# Variants of a minibinder against PQQ synthesis protein B

The target was coenzyme PQQ synthesis protein B from Gammaproteobacteria: MPLKSEAPPYSPHRHNTVPGDNVGIRVEDTRTGKNVFYAPGLGVVEDHVLEFMRNADVVLVDGTVWTDDEMSKEGISDKRAQEMGHINQSEEGGTISFLNSMERPRKILIHINNTNPILNEESAERQVLNNAGIELAYDGMDIEL

The starting design was a minibinder of 70 residues: GPELRPVIVPLDPGPDPSRVRTEQVSDNRLIARVFPADGHLLRELTFRRITDADGDRLIMREELFPVPPQ

Backbone model:
Amino acid sequence: MPLKSEAPPYSPHRHNTVPGDNVGIRVEDTRTGKNVFYAPGLGVVEDHVLEFMRNADVVLVDGTVWTDDEMSKEGISDKRAQEMGHINQSEEGGTISFLNSMERPRKILIHINNTNPILNEESAERQVLNNAGIELAYDGMDIEL
Amino acid sequence: GPELRPVIVPLDPGPDPSRVRTEQVSDNRLIARVFPADGHLLRELTFRRITDADGDRLIMREELFPVPPQ
Repeated sequence: MPLKSEAPPYSPHRHNTVPGDNVGIRVEDTRTGKNVFYAPGLGVVEDHVLEFMRNADVVLVDGTVWTDDEMSKEGISDKRAQEMGHINQSEEGGTISFLNSMERPRKILIHINNTNPILNEESAERQVLNNAGIELAYDGMDIEL
Repeated sequence: GPELRPVIVPLDPGPDPSRVRTEQVSDNRLIARVFPADGHLLRELTFRRITDADGDRLIMREELFPVPPQ
């Protein structure tokens, strides 16, 4: 199977929140007590969600866009990412900010849009993630705890 | 009994947790399936617990399914 670091093939410029993305799942290994928290669509970060992330051993979290206006700057949509149900990564209060406040979890971004500069391994934006210890997922990735 | 315990977590006010359905395939294998409102399978998460020479491991795999146009 092709393992890819790119976003799914559907077009981001046509759509807001994908139905079903606003529900996450926590799975615990009852023998070790380790758990993974999966949060594929995150538009607003509620306190209970942050608590699940802090207590996880691995967090897989919405990494759709780098900045809120990313898709409008690229001419793909006239909407901001938050209007489409996706918090951005880099701005104040964004994904990098709250993940950096957490010590426990291994941090992995999922659902990365084709416009997102972090897909370029040599970008400054990718280096911010590397320096923060935040990883990128790819399709078909086995994620181990 | 099951070695993998799922909890469905709403990420914002008013989600429909029935959009995520879990199946304990065996004591050490769990599948979570995510369905959009139109009922098509959107995502499948497979969780598998193994014990081997490297110790106890929980392995997660995500598979994405195409979303129909419109």

The site was built largely from β-strands. The binder's first strand paired with the target's Gly24 to Glu28, and its fifth with the target's Ile143 to Leu145. Between them, its fourth strand lay over the target's Val27, Val36 and Tyr38.

All structures and changes in binding described here were computed, and none was measured. Each trial made one or more swaps in the baseline, the best design up to that point.

1. V9E+E62Y came out level with the starting design in the prediction. On the binder's first strand, Val9 had rested against the target's Phe37 and Phe52; glutamate left Phe37 and formed a salt bridge with target Arg26. On the fifth strand, Tyr62 gave up Glu62's hydrogen bond to target Tyr38 for contact with target Ile110 and Ala137 and new backbone bonds. The binder shifted, and neither swap was kept.

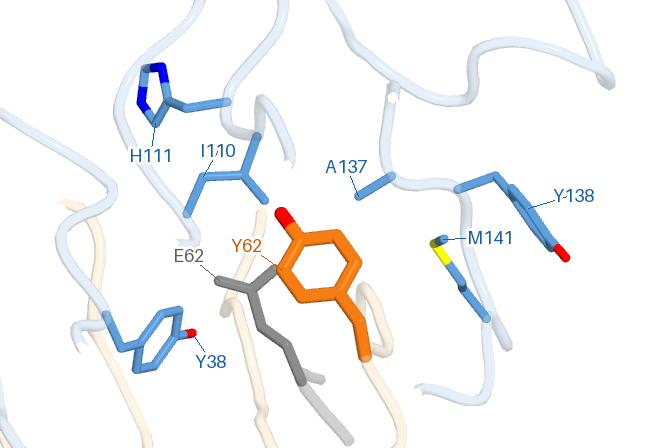
E62Y, with the old side chain in gray, the new one in orange and target residues including Tyr38, Ile110 and Ala137 in blue. Each close-up shows one of several predicted models, with close polar atoms joined by dashes; the text counts only contacts that most of the models share.

2. P69Q left predicted binding about where it was. Neither proline nor glutamine made lasting contact with the target from this spot in the binder's tail, which probably explained the indifference.

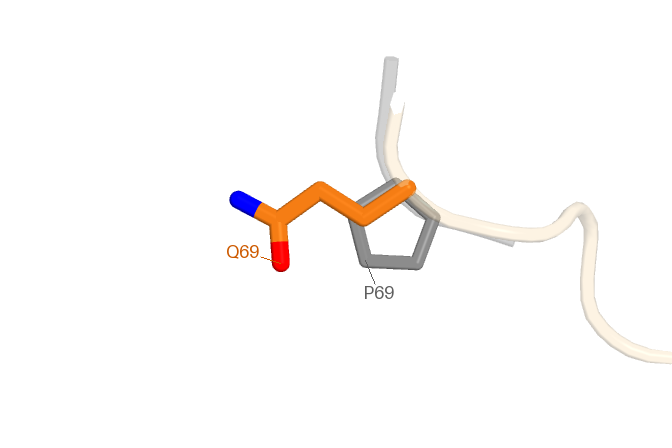
P69Q, with the old binder laid onto the new pose and no target residue near enough to draw.

3. With L58E+R61E, the design fell far behind in the prediction. On the fifth strand, Glu58 lost the backbone hydrogen bond that leucine had made to target Leu145. Glu61 lost arginine's salt bridge to target Asp142, and the binder's Met60 came unpaired from target Ile143. A charge in a hydrophobic spot and a further acid near an acidic stretch could each have loosened the strand, but their effects were not separated.

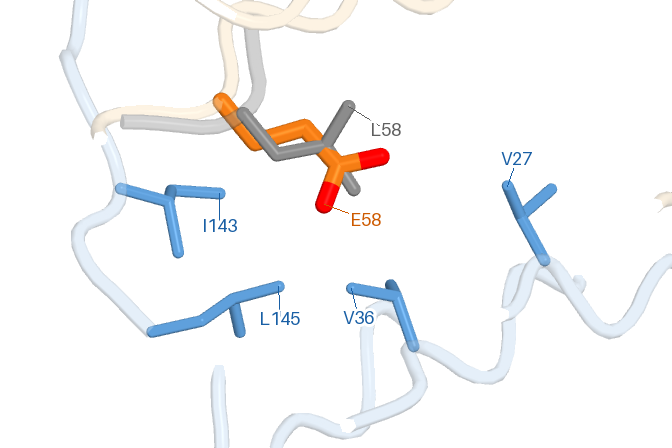
L58E beside target Val27, Val36, Ile143 and Leu145, with the old binder laid onto the new pose.

4. R61G+E62L was predicted to tie with the baseline and was set aside. The salt bridge to target Asp142 disappeared again, as did the hydrogen bond to target Tyr38, while the backbone of Leu62 bonded to target Gly140 and Met141. Arg61 was thus dispensable in this company, hinting that the previous setback involved more than its lost salt bridge.

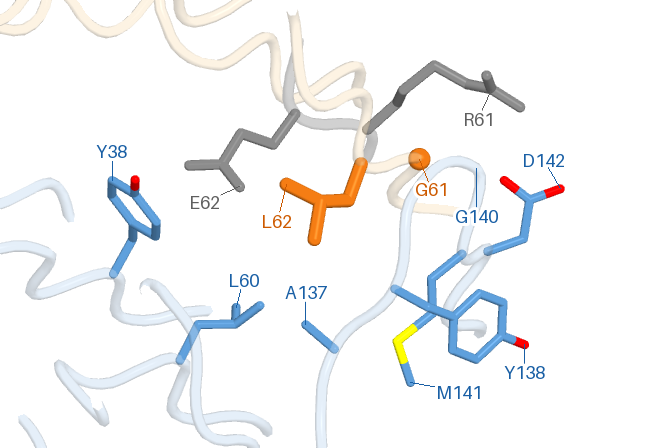
R61G+E62L near target Tyr38, Gly140, Met141 and Asp142.

5. V9E alone came out behind in the prediction. Glutamate preserved valine's backbone bond to target Gly24 and stayed against target Phe37 and Phe52, this time without a salt bridge. Holding a carboxylate against aromatic rings probably cost it favorable contact with water. By comparison, E62Y appeared to have offset this swap in trial 1.

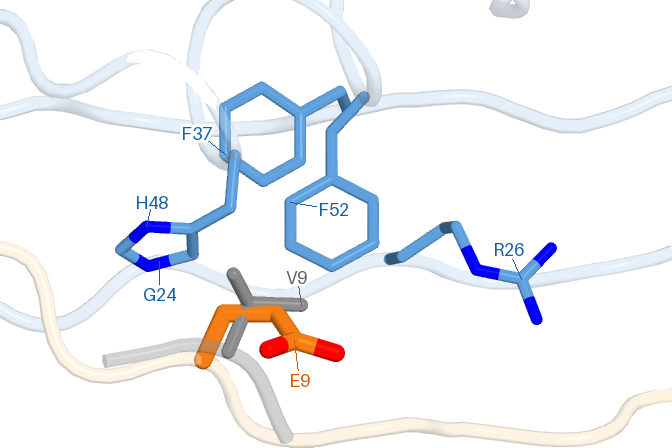
V9E among target Gly24, Arg26, Phe37, His48 and Phe52.

6. The prediction put I8V+F47N behind the baseline. Position 8, on the first strand, only grazed the target with either side chain. On the fourth strand, Phe47 had covered target Val27 and Val36, whereas the small, polar asparagine reached only Val27, and the binder moved. Lost hydrophobic cover seemed the likelier cause, though neither swap was tested alone.

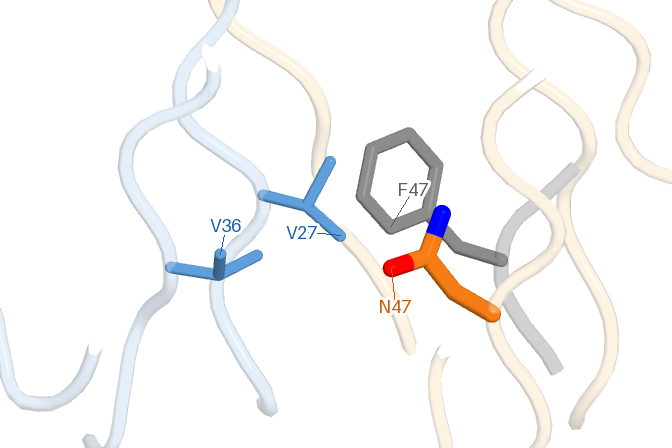
F47N beside target Val27 and Val36.

7. I59P landed far behind in the prediction. Proline touched target Asp142 as isoleucine had, but its binder neighbors Leu58 and Met60 lost their backbone bonds to target Leu145 and Ile143. Proline lacks an amide hydrogen and restricts the backbone, so it probably bent the fifth strand out of its pairing geometry.

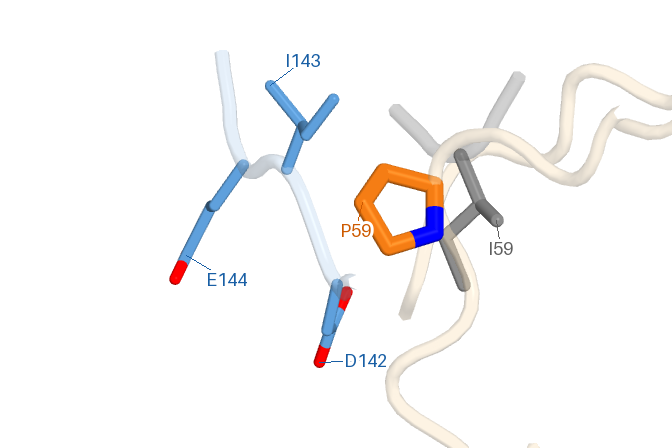
I59P alongside target Asp142, Ile143 and Glu144.

8. V9K+V34F came out ahead in the prediction and became the baseline. Lys9 retained valine's contacts, reached target Val49 and hydrogen-bonded to target His48. Unlike glutamate, lysine has a long hydrocarbon stem that may have suited the aromatic patch while holding the charge beyond it. On the third strand, Val34 had scarcely met the target, whereas phenylalanine lay against target Ile25 and Tyr38. Either swap, or both, could have supplied the gain.

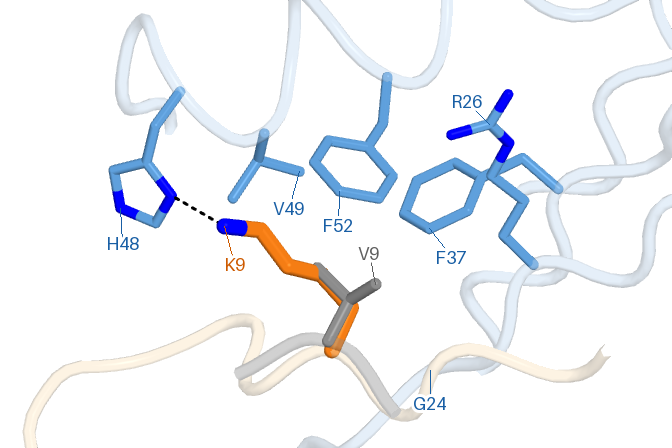
V9K among target Phe37, His48, Val49 and Phe52.

9. L11I+G14N made no clear difference to the prediction and was not adopted. In the loop after the first strand, Ile11 kept leucine's backbone bond to target Asn22 and most of its packing, exchanging target Val49 for Leu42. Position 14 went from a glancing contact to no stable one. The binder's Lys9 lost its bond to target His48, but new backbone bonds nearby may have compensated.

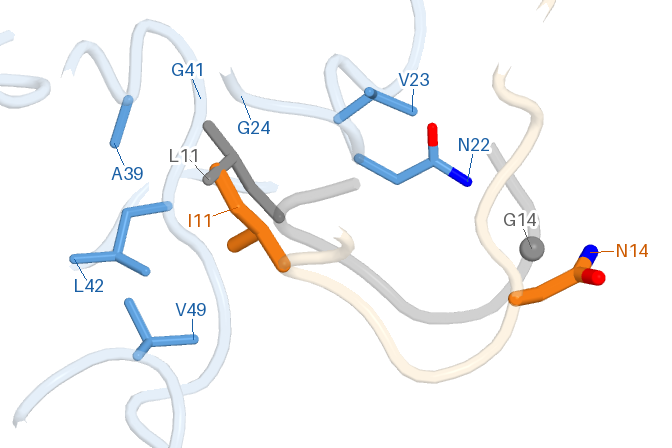
L11I+G14N with target Asn22, Val23, Ala39, Leu42 and Val49.

10. I59P, now made in the baseline carrying Lys9 and Phe34, again came out far behind in the prediction. Isoleucine had leaned on target Asp142 and Glu144, while proline only brushed that stretch. The binder's Leu58 once more lost its backbone bond to target Leu145, supporting the idea of a distorted strand.

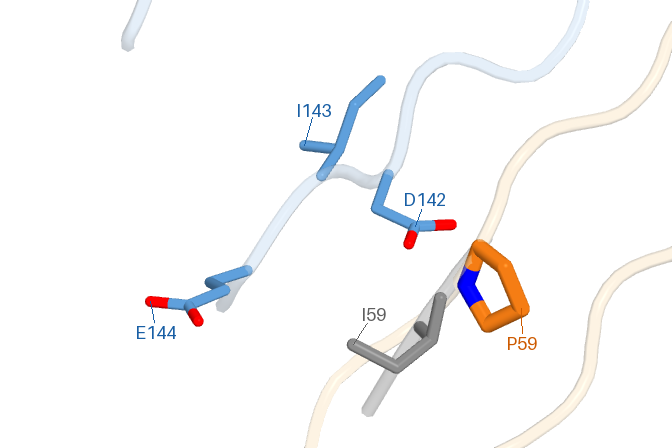
I59P next to target Asp142, Ile143 and Glu144.

11. D54R moved ahead in the prediction and was carried forward. Neither aspartate nor arginine held a steady target contact from this binder loop, so direct contacts did not explain the result. One possibility was that a positive charge better suited the nearby target Glu144.

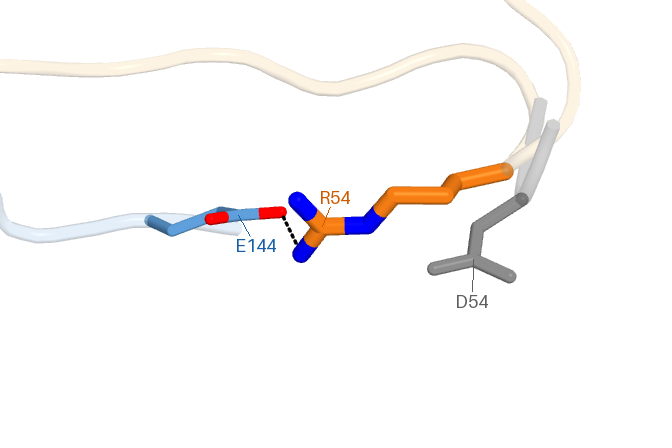
D54R with target Glu144.

12. For A37Y, the prediction was a draw, and alanine stayed. Ala37, in a binder loop, had only skimmed target Asp21, while tyrosine extended to target Val18. Adding a contact there was apparently not enough to matter.

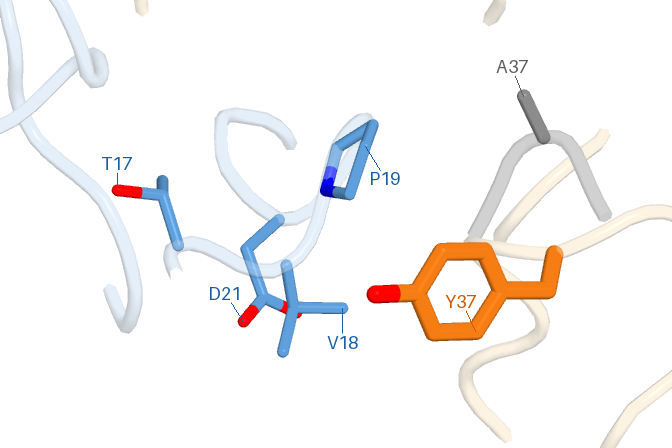
A37Y near target Thr17, Val18, Pro19 and Asp21.

13. P15A pulled ahead in the prediction and joined the baseline. Proline had sat against target Asp21 and Val23, and alanine made only faint contact. Earlier in the same binder loop, however, Asp12 gained contact with target Gly43 and Val44, and Leu11 regained target Phe37 while leaving Val49. Removing the rigid ring may have let the loop settle better.

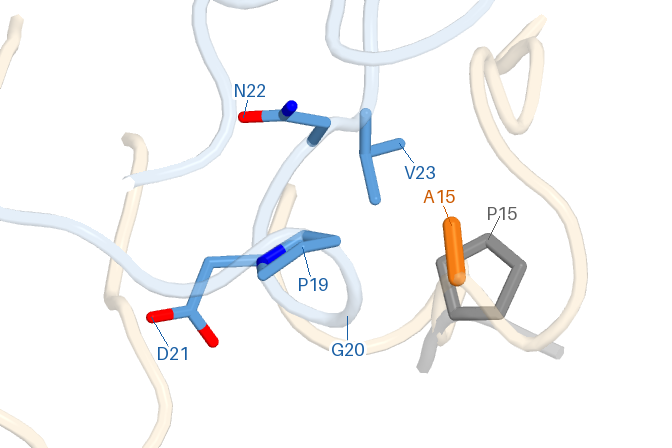
P15A beside target residues Pro19 through Val23.

14. P10R+D12P came out behind in the prediction. Position 10, ending the first strand, hardly engaged the target before or after. Asp12 had hydrogen-bonded to target Asn22 and the backbone of target Gly43 and Val44. Proline offered a backbone bond to Gly43 and some packing, but no polar side chain. Losing the aspartate's network was a plausible cause, although P10R could have contributed.

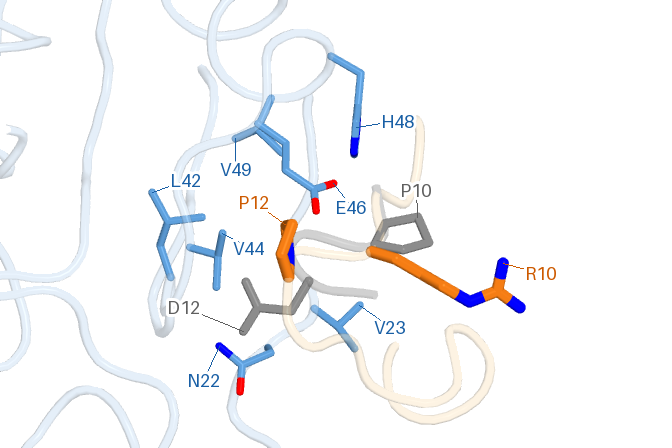
P10R+D12P with target Asn22, Val44, Glu46, His48 and Val49.

15. R5L ran even with the baseline in the prediction and was not kept. Leucine lost arginine's salt bridge to target Glu28 but preserved the backbone bond to it and the contact with target Thr30. At this point on the first strand, pairing seemed to matter more than charge.

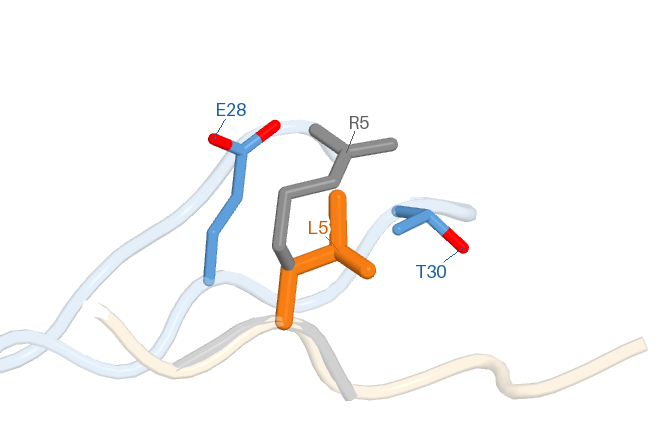
R5L beside target Glu28 and Thr30.

16. R19E+I59M finished behind in the prediction. From a binder loop, Arg19 had formed a salt bridge with target Asp21 and touched target Val23; glutamate, probably repelled by the aspartate, did neither. On the fifth strand, Met59 made looser contact with target Asp142 than isoleucine had. The binder also shifted, and the loss could not be assigned to either swap.

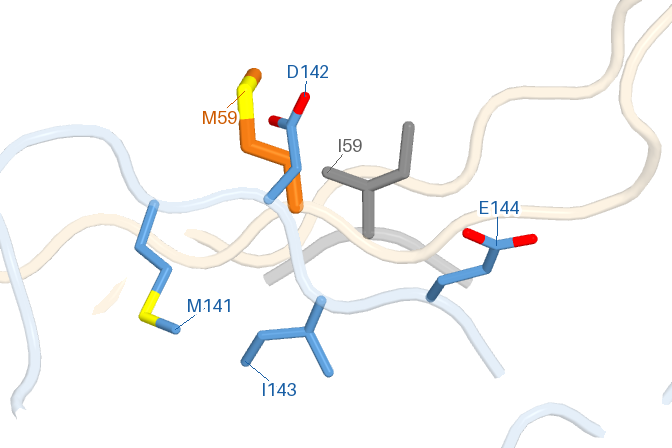
I59M alongside target Met141, Asp142, Ile143 and Glu144.

The best design overall was that of trial 13, carrying V9K+P15A+V34F+D54R. It came out far ahead of the start in the prediction, with a confidently modelled interface in which Arg54 did form a salt bridge with target Glu144.

Its sequence was: GPELRPVIKPLDPGADPSRVRTEQVSDNRLIARFFPADGHLLRELTFRRITDARGDRLIMREELFPVPPQ

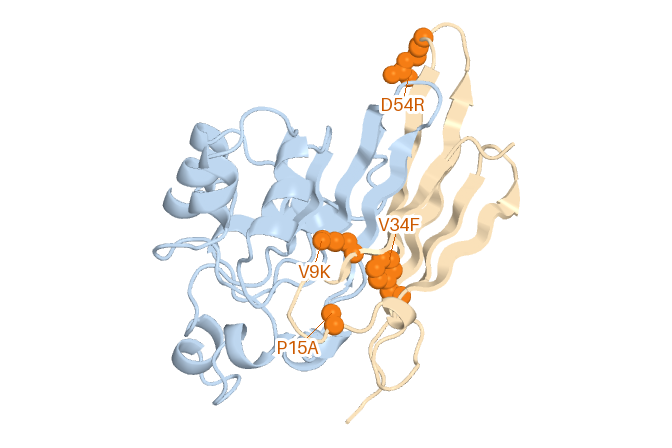
The whole final complex, with the target in pale blue, the binder in pale orange and the side chains changed from the start as orange spheres.

The predictions favored a binder that paired its backbone with the target on both sides of the site: through positions 5, 7 and 9 along target Gly24 to Glu28, and through Leu58 and Met60 along target Ile143 to Leu145. Between those strands, the best design placed hydrophobic Phe34, Leu45 and Phe47 over target Tyr38 and Val27. Lysine at binder position 9 was favored together with Phe34, and either leucine or isoleucine served at 11. In the binder's loops, alanine at 15 and arginine at 54 each improved predicted binding, while the hydrogen-bonding Asp12 and positively charged Arg19 looked worth preserving on the evidence of paired swaps.

The clearest things to avoid in the predictions were proline at 59 and, less severely, glutamate at 9 on its own. Paired swaps also argued strongly against acids at 58 and 61 together, and more tentatively against a small polar side chain at 47.